# Mutations in a nanobody against a DUF732 domain-containing protein

The target is a DUF732 domain-containing protein from Mycolicibacterium mengxianglii, possibly one domain of it.

Target sequence: MAALLIGGCGGDEQAAADETFISDLSSDDYWRNTDRANAIDAGHAFCDAVIDLNSQGKTGVDAVSRMLGRYGLKSGPVLLKAAKTNYCPDVDLG

Starting nanobody (VHH) sequence: QVQLVESGGGVVQAGGSLRLSCAASGSSFSVVIMAWYRQAPGNVRRLVAAIRMYDGSTNYEDSVRGRFTISRDNAENTVSLQMNSLKPEDTAIYYCNVDYFNLRDLRVYQSWGQGTQVTVSS

Here is the predicted structure of the unmutated complex.
Amino acid sequence: MAALLIGGCGGDEQAAADETFISDLSSDDYWRNTDRANAIDAGHAFCDAVIDLNSQGKTGVDAVSRMLGRYGLKSGPVLLKAAKTNYCPDVDLG
Amino acid sequence: QVQLVESGGGVVQAGGSLRLSCAASGSSFSVVIMAWYRQAPGNVRRLVAAIRMYDGSTNYEDSVRGRFTISRDNAENTVSLQMNSLKPEDTAIYYCNVDYFNLRDLRVYQSWGQGTQVTVSS
Repeated sequence: MAALLIGGCGGDEQAAADETFISDLSSDDYWRNTDRANAIDAGHAFCDAVIDLNSQGKTGVDAVSRMLGRYGLKSGPVLLKAAKTNYCPDVDLG
Repeated sequence: QVQLVESGGGVVQAGGSLRLSCAASGSSFSVVIMAWYRQAPGNVRRLVAAIRMYDGSTNYEDSVRGRFTISRDNAENTVSLQMNSLKPEDTAIYYCNVDYFNLRDLRVYQSWGQGTQVTVSS
């Protein structure tokens, strides 16, 4: 296997994260039927909200609550886990 | 690992009122739904009322609609059930239930209270 350092710039790293994120969502019927760009936007929206809360010295619990209320107890956790893993692994959720 | 503490049950005459309370405690969790179920002798446990903690939307069993009111206190992770115009048919063990999200492992769990007896005498 050749080394995979080709295109390690920001754009290539984002595309790889998006692919893994989408793959992580594939276990869920709602997300499988959601437009790819919209699913990616939802993942970033969650992470951006948590990062903003953390910048204020708060945990991400309010962002978690909002996302679970919007997407429910089945599909919400799938999105939250995929987004945290791929886009914001170091955030403090609570 | 979320624990529920219930209170407020008892014996009351038909037409009377009771208020049940339930508080969720633990670490690293987000409460999603709190609910009251009840179980009469010889019957299955059935939903009485539920409330979504994020937006306060409620759902009630038909037989209690208009008589029972579920309410929330997000700051205390507490739910209450105001039970008015009580009937002998409301006699049951009432159980608090919570669907919560564990913020560390990112999974949804349920927890149940131990139940509190409500007895409505005619």

The target site comprises helical residues Val61, Asp62, Val64, Ser65, Arg66, Leu68, Gly69, Pro77, Leu80, Lys81 and Lys84, and loop residues Leu73, Leu93 and Gly94. Numbering is sequential along each chain, and all mutations are in the binder. All structures and outcomes are computed, not measured. Each variant is built on and compared with the reference, the best design so far.

## Variant 1: threonine in place of Leu103, glutamate in place of Arg104

In CDR3, Leu103 packs against target Val61, Val64, Leu93 and Gly94, while Arg104 has no steady contact. Together, the mutations lower predicted affinity. Thr103 keeps Leu93 and hydrogen-bonds to the Gly94 backbone, and Glu104 stays free. Losing both valine contacts may contribute. The starting design remains the reference.

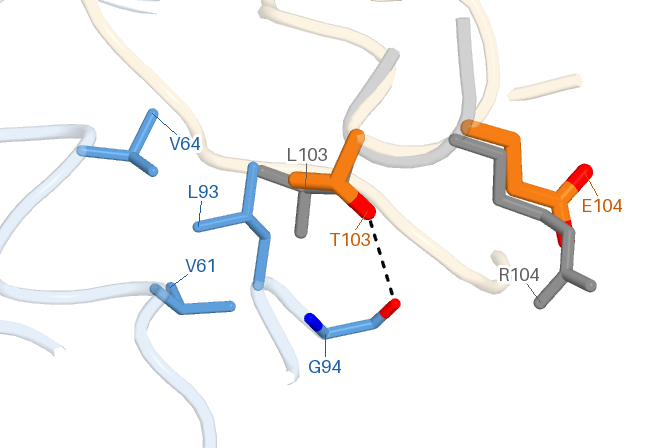
Threonine at 103 and glutamate at 104 near target Val61, Val64, Leu93 and Gly94, with old side chains gray, new ones orange and target residues blue. Each close-up shows one of several predicted models, with close polar atoms joined by dashes; the description keeps to bonds found in a majority of the models.

## Variant 2: aspartate in place of Leu106

CDR3's Leu106 rests against target Lys81. The variant probably binds far less strongly and is dropped. It has no reliable pose, suggesting that nonpolar contact with the lysine's chain matters more here than an opposite charge.

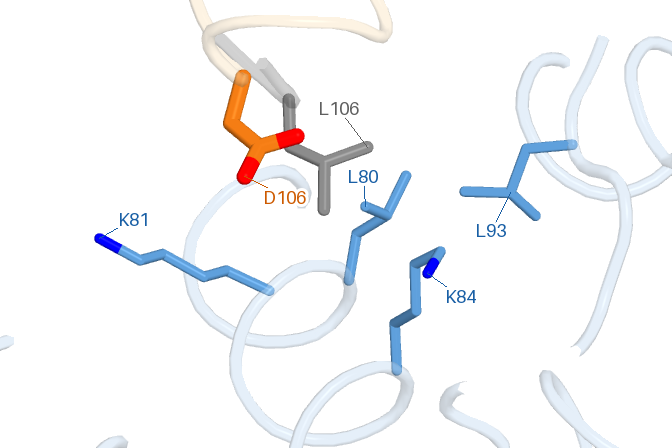
Aspartate at 106 near target Leu80, Lys81, Lys84 and Leu93.

## Variant 3: tryptophan in place of Phe29, asparagine in place of Arg52

Phe29 in CDR1 grazes target Val61, and Arg52 in CDR2 hydrogen-bonds to the target's Gly69 backbone. If tested, this pair should fall behind the reference, which stays. Neither new residue makes steady contact, and binder Tyr54 shifts from target Arg66 to Leu68. Either mutation could be responsible.

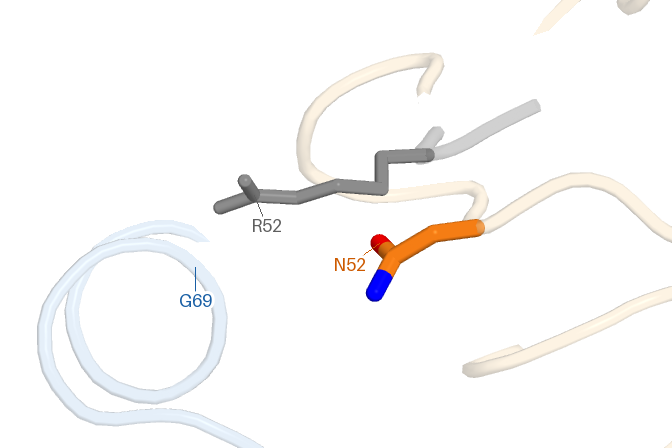
Asparagine at 52 near target Gly69.

## Variant 4: glycine in place of Tyr54

CDR2's Tyr54 lies against target Ser65, Arg66 and Gly69. The modeled complex suggests looser binding, so tyrosine stays. Glycine only brushes Ser65, and binder Ser30 and Arg52 lose their hydrogen bonds. A side chain here probably steadies the binder on the helix.

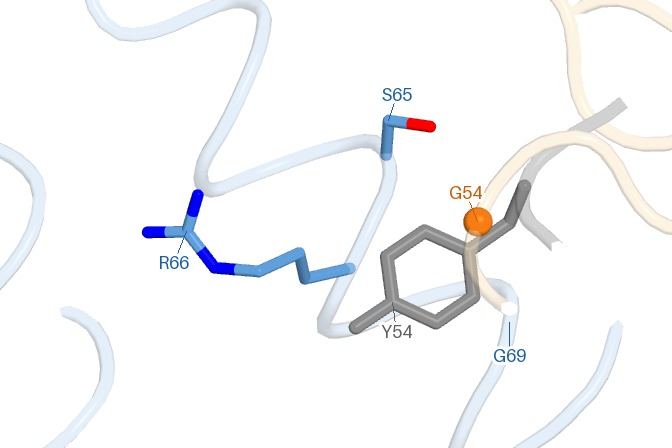
Glycine at 54 near target Ser65, Arg66 and Gly69.

## Variant 5: glycine in place of Ser30, tryptophan in place of Leu103

CDR1's Ser30 hydrogen-bonds to target Ser65, and Leu103 covers the patch around target Val61 and Leu93. The predicted verdict is a severely impaired binder, and neither mutation is kept. No dependable pose emerges. Tryptophan may be too bulky, or glycine may loosen CDR1.

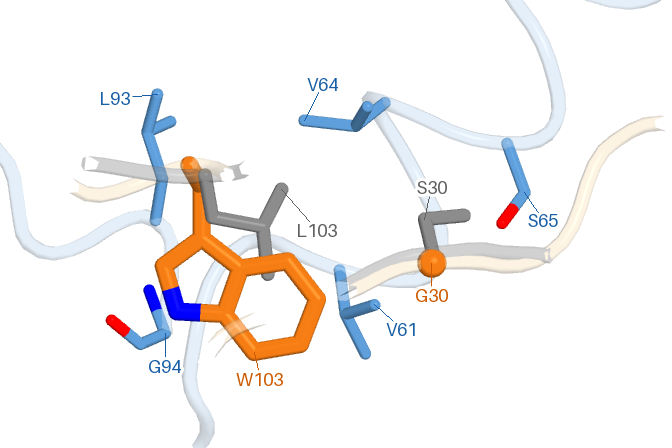
Glycine at 30 and tryptophan at 103, overlaid on the reference pose, near target Val61, Val64, Ser65, Leu93 and Gly94.

## Variant 6: threonine in place of Ser30, tryptophan in place of Ile33

Ser30 bonds to target Ser65, and CDR1's Ile33 touches target Leu73. Predicted affinity is roughly conserved, leaving the reference unchanged. Threonine's hydroxyl preserves the bond, while Trp33 scarcely reaches Leu73. Binder Arg52 loses its hydrogen bond, which therefore seems dispensable.

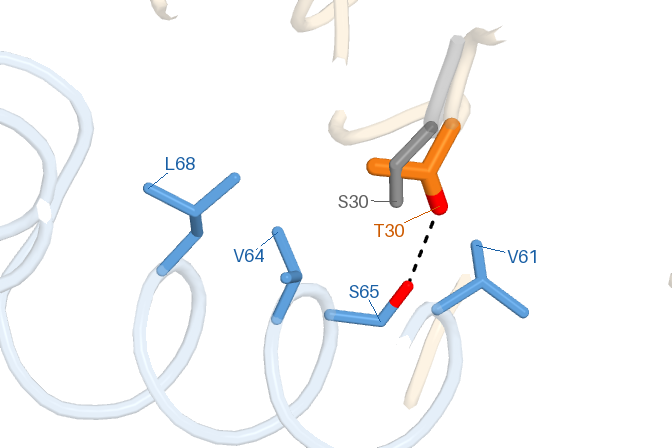
Threonine at 30 near target Val61, Val64, Ser65 and Leu68.

## Variant 7: threonine in place of Asp55, serine in place of Arg104

Neither Asp55 in CDR2 nor Arg104 steadily contacts the target. The variant probably binds much more weakly and is set aside. Its pose is uncertain, and the contacts offer no explanation.

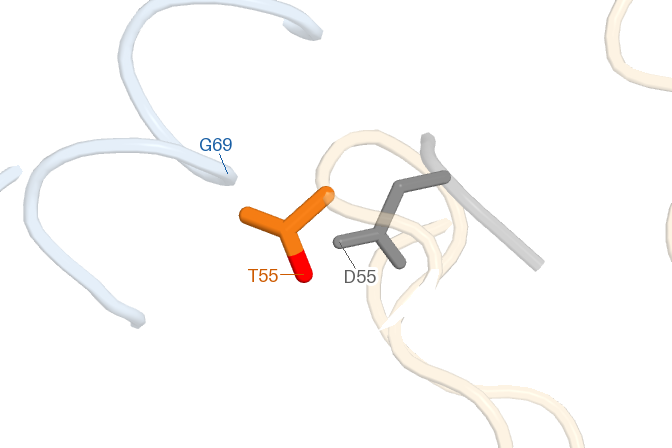
Threonine at 55 near target Gly69.

## Variant 8: leucine in place of Ser30

Ser30 contributes its hydrogen bond to target Ser65. In a test, the variant should come out ahead, and it becomes the reference. Leucine packs against target Val61, Val64 and Ser65. Covering this largely nonpolar surface appears to outweigh the lost bond.

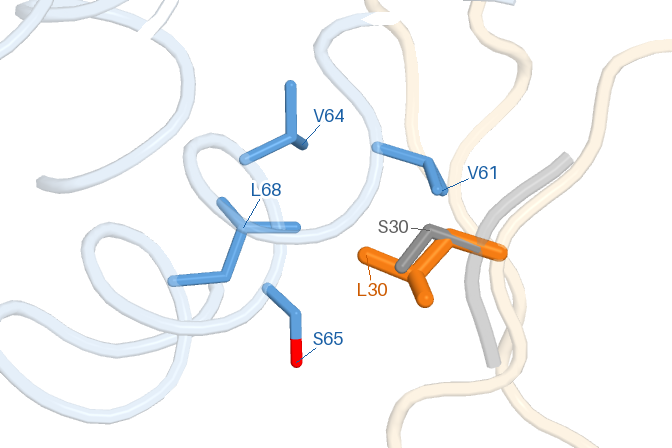
Leucine at 30 near target Val61, Val64, Ser65 and Leu68.

## Variant 9: serine in place of Leu30, proline in place of Leu103

Both leucines touch target Val61 and Val64, with Leu30 also reaching Ser65 and Leu103 reaching Leu93 and Gly94. Modeling suggests far looser binding, so both stay. Ser30 makes only glancing contact, and Pro103 retains just Leu93 and Gly94. Uncovering the valines is a plausible cause, and proline may also distort CDR3.

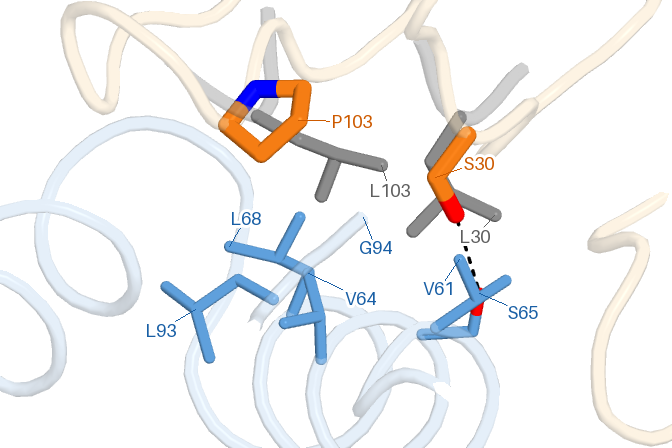
Serine at 30 and proline at 103 near target Val61, Val64, Ser65, Leu68, Leu93 and Gly94.

## Variant 10: serine in place of Val32, glycine in place of Leu106

CDR1's Val32 contacts target Leu73, and Leu106 contacts target Lys81. This variant is predicted to be a greatly impaired binder and is discarded. It cannot be placed reliably. Both mutations remove nonpolar surface, and the result echoes aspartate at 106.

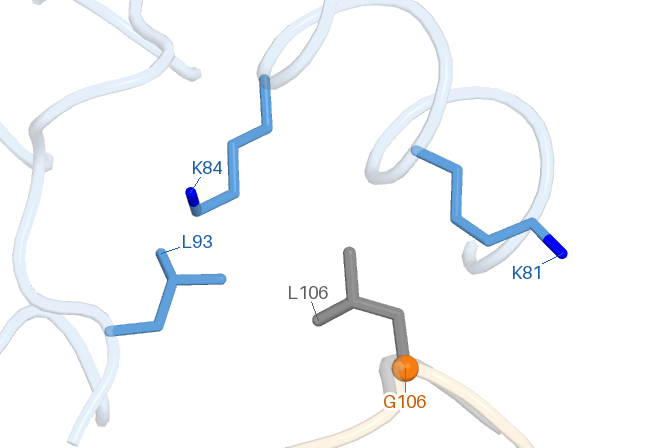
Glycine at 106 near target Lys81, Lys84 and Leu93.

## Variant 11: phenylalanine in place of Leu103, glutamate in place of Arg107

Leu103 spans target Val61, Val64, Leu93 and Gly94, while CDR3's Arg107 has no steady partner. The pair improves predicted affinity, and both mutations enter the reference. Phe103 keeps all those contacts except Val64, Glu107 forms a salt bridge with target Lys81, and binder Leu106 gains target Leu80. Binder Leu30 loses Val61, among other losses. Charge pairing and aromatic packing may both help, but neither is isolated.

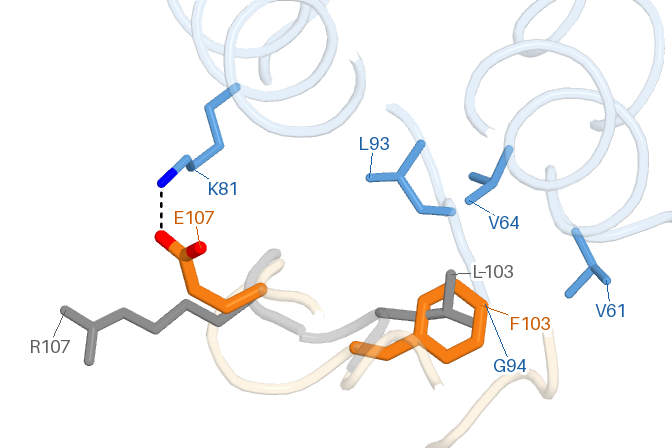
Phenylalanine at 103 and glutamate at 107 near target Val61, Val64, Lys81, Leu93 and Gly94.

## Variant 12: alanine in place of Ser57

Ser57 in CDR2 has no steady target contact. The variant probably binds about as strongly and is not adopted. Alanine also stays clear of the target, consistent with a position outside the interface.

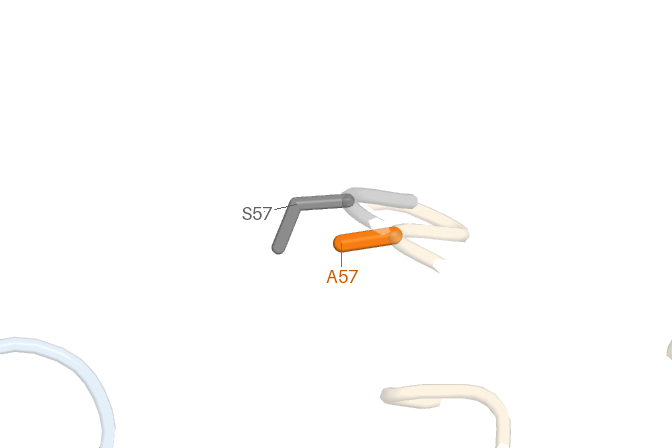
Alanine at 57, with no target residue close enough to draw.

## Variant 13: phenylalanine in place of Ile33, tyrosine in place of Phe103

Ile33 now just skims target Leu73, and Phe103 contacts target Val61, Leu93 and Gly94. If tested, the pair should be about level with the reference, which stands. Phe33 packs against Leu73, while Tyr103 keeps Leu93 and Gly94 but loses Val61. Gains and losses may offset each other.

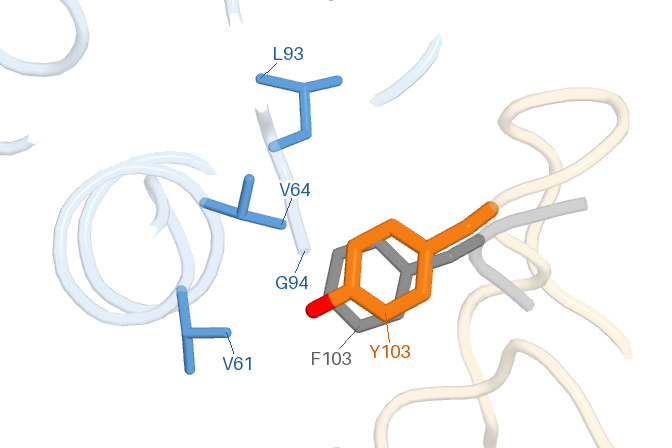
Tyrosine at 103 near target Val61, Val64, Leu93 and Gly94.

## Variant 14: leucine in place of Phe101

CDR3's Phe101 sits on target Val64, Leu68 and Leu80. The modeled complex suggests little change in binding, and phenylalanine stays. Leu101 loses Val64 but holds both leucines, so an aromatic ring seems unnecessary.

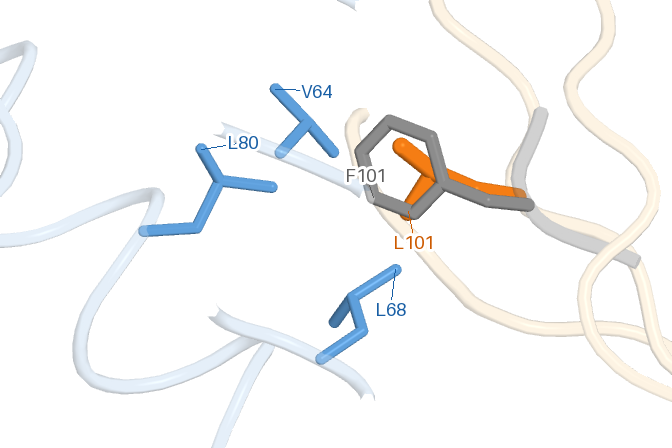
Leucine at 101 near target Val64, Leu68 and Leu80.

## Variant 15: histidine in place of Leu30, glutamine in place of Phe101

Leu30 contacts target Val64 and Ser65, and Phe101 covers the adjoining Leu68 and Leu80 as well as Val64. The prediction is a much poorer binder, which is not pursued. No trustworthy pose results. Both mutations bring polar groups to a nonpolar surface, and either could be costly.

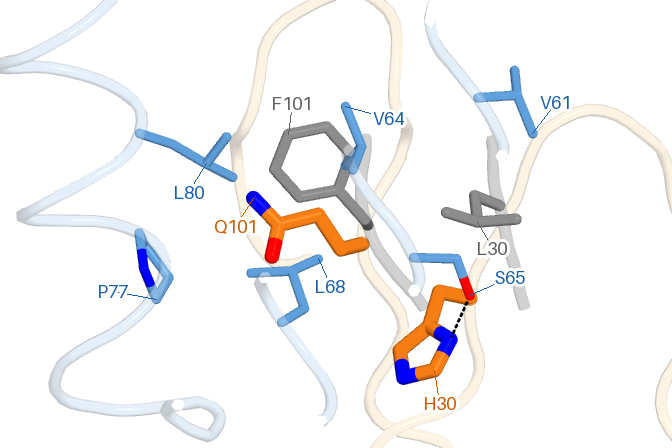
Histidine at 30 and glutamine at 101 near target Val61, Val64, Ser65, Leu68, Pro77 and Leu80.

## Variant 16: serine in place of Phe103

Phe103 rests on target Val61, Leu93 and Gly94. Introduced alone, serine sharply reduces predicted affinity and is rejected. It keeps only a hydrogen bond to the Gly94 backbone. As with threonine here, that bond seems a poor substitute for nonpolar bulk.

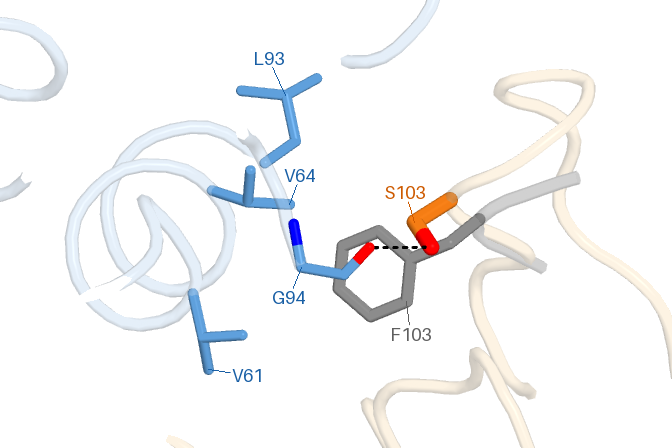
Serine at 103 near target Val61, Val64, Leu93 and Gly94.

## Variant 17: threonine in place of Phe101

Phe101 bridges target Val64, Leu68 and Leu80. The variant probably binds far less strongly, so the reference holds. Thr101 reaches only Leu68. Since leucine is tolerated, threonine is likely too short or too polar.

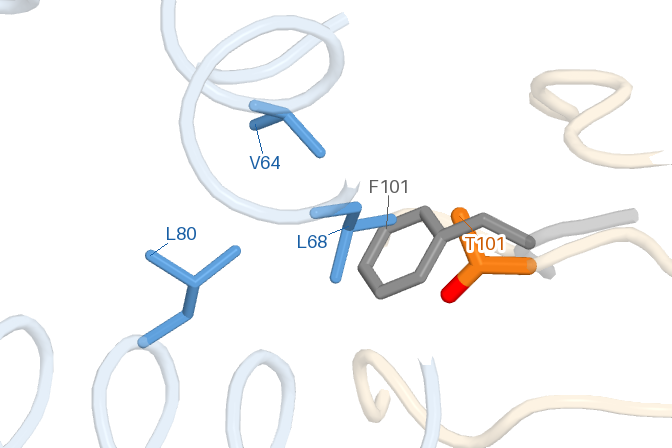
Threonine at 101 near target Val64, Leu68 and Leu80.

## Variant 18: leucine in place of Tyr54

Tyr54 now contacts target Ser65 and Arg66. In a test, the variant should roughly match the reference, and tyrosine is retained. Leu54 packs against Ser65 alone. Set beside the glycine result, this suggests that bulk matters more than the ring or hydroxyl.

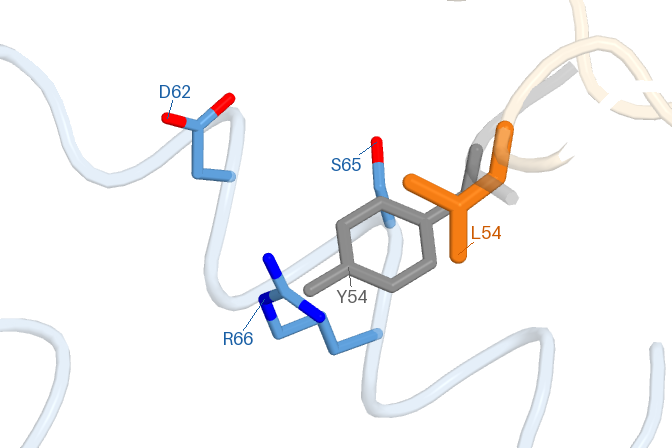
Leucine at 54 near target Asp62, Ser65 and Arg66.

## Variant 19: isoleucine in place of Phe29, histidine in place of Asp99

Phe29 has no steady contact, and CDR3's Asp99 lies against target Leu73. Modeling suggests tighter binding, and this variant becomes the reference. Ile29 stays free, His99 still touches Leu73, and binder Val32 loses that contact. Removing a charge beside leucine may help, but the contacts do not explain the gain or separate the mutations.

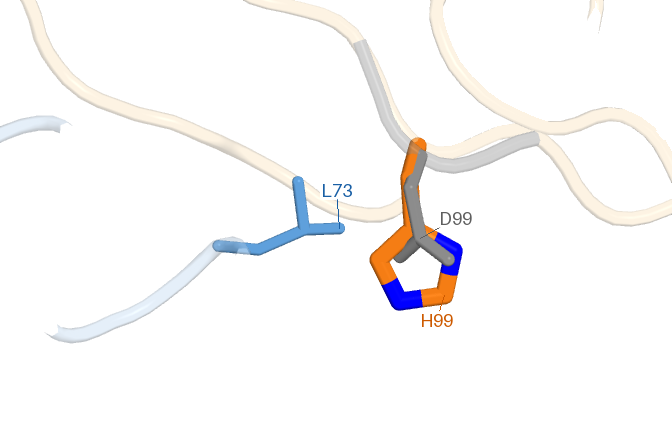
Histidine at 99 near target Leu73.

## Final design

Variant 19 is the best overall, carrying Ile29, Leu30, His99, Phe103 and Glu107. It is predicted to bind far better than the starting design, with a confidently modeled interface.

Final sequence: QVQLVESGGGVVQAGGSLRLSCAASGSSILVVIMAWYRQAPGNVRRLVAAIRMYDGSTNYEDSVRGRFTISRDNAENTVSLQMNSLKPEDTAIYYCNVHYFNFRDLEVYQSWGQGTQVTVSS

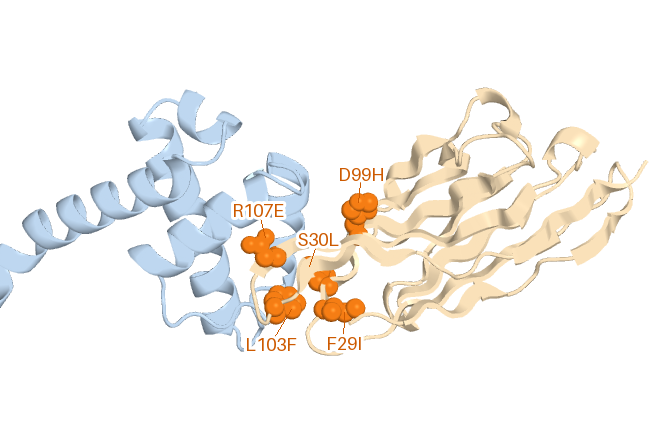
The final complex, with the target pale blue, the binder pale orange and side chains that differ from the start as orange spheres.

## What this target wants from a binder

The predictions favor broad nonpolar coverage. Binder position 101 takes phenylalanine or leucine against target Leu68 and Leu80. Position 103 suits phenylalanine against target Val61, Leu93 and Gly94, with leucine or tyrosine also workable. Leucine is favored at 30, against target Val64 and Ser65, and at 106, against target Leu80, Lys81 and Leu93. Position 54 needs some bulk over target Ser65.

The best design also pairs Glu107 with target Lys81 and sets His99 and Val108 against target Leu73, though none of these is tested alone.

The predictions disfavor small polar residues at 101 and 103, aspartate at 106 and glycine at 54. Tryptophan or proline at 103, and changes at 55 and 104, warrant caution, although they appear only in paired mutations.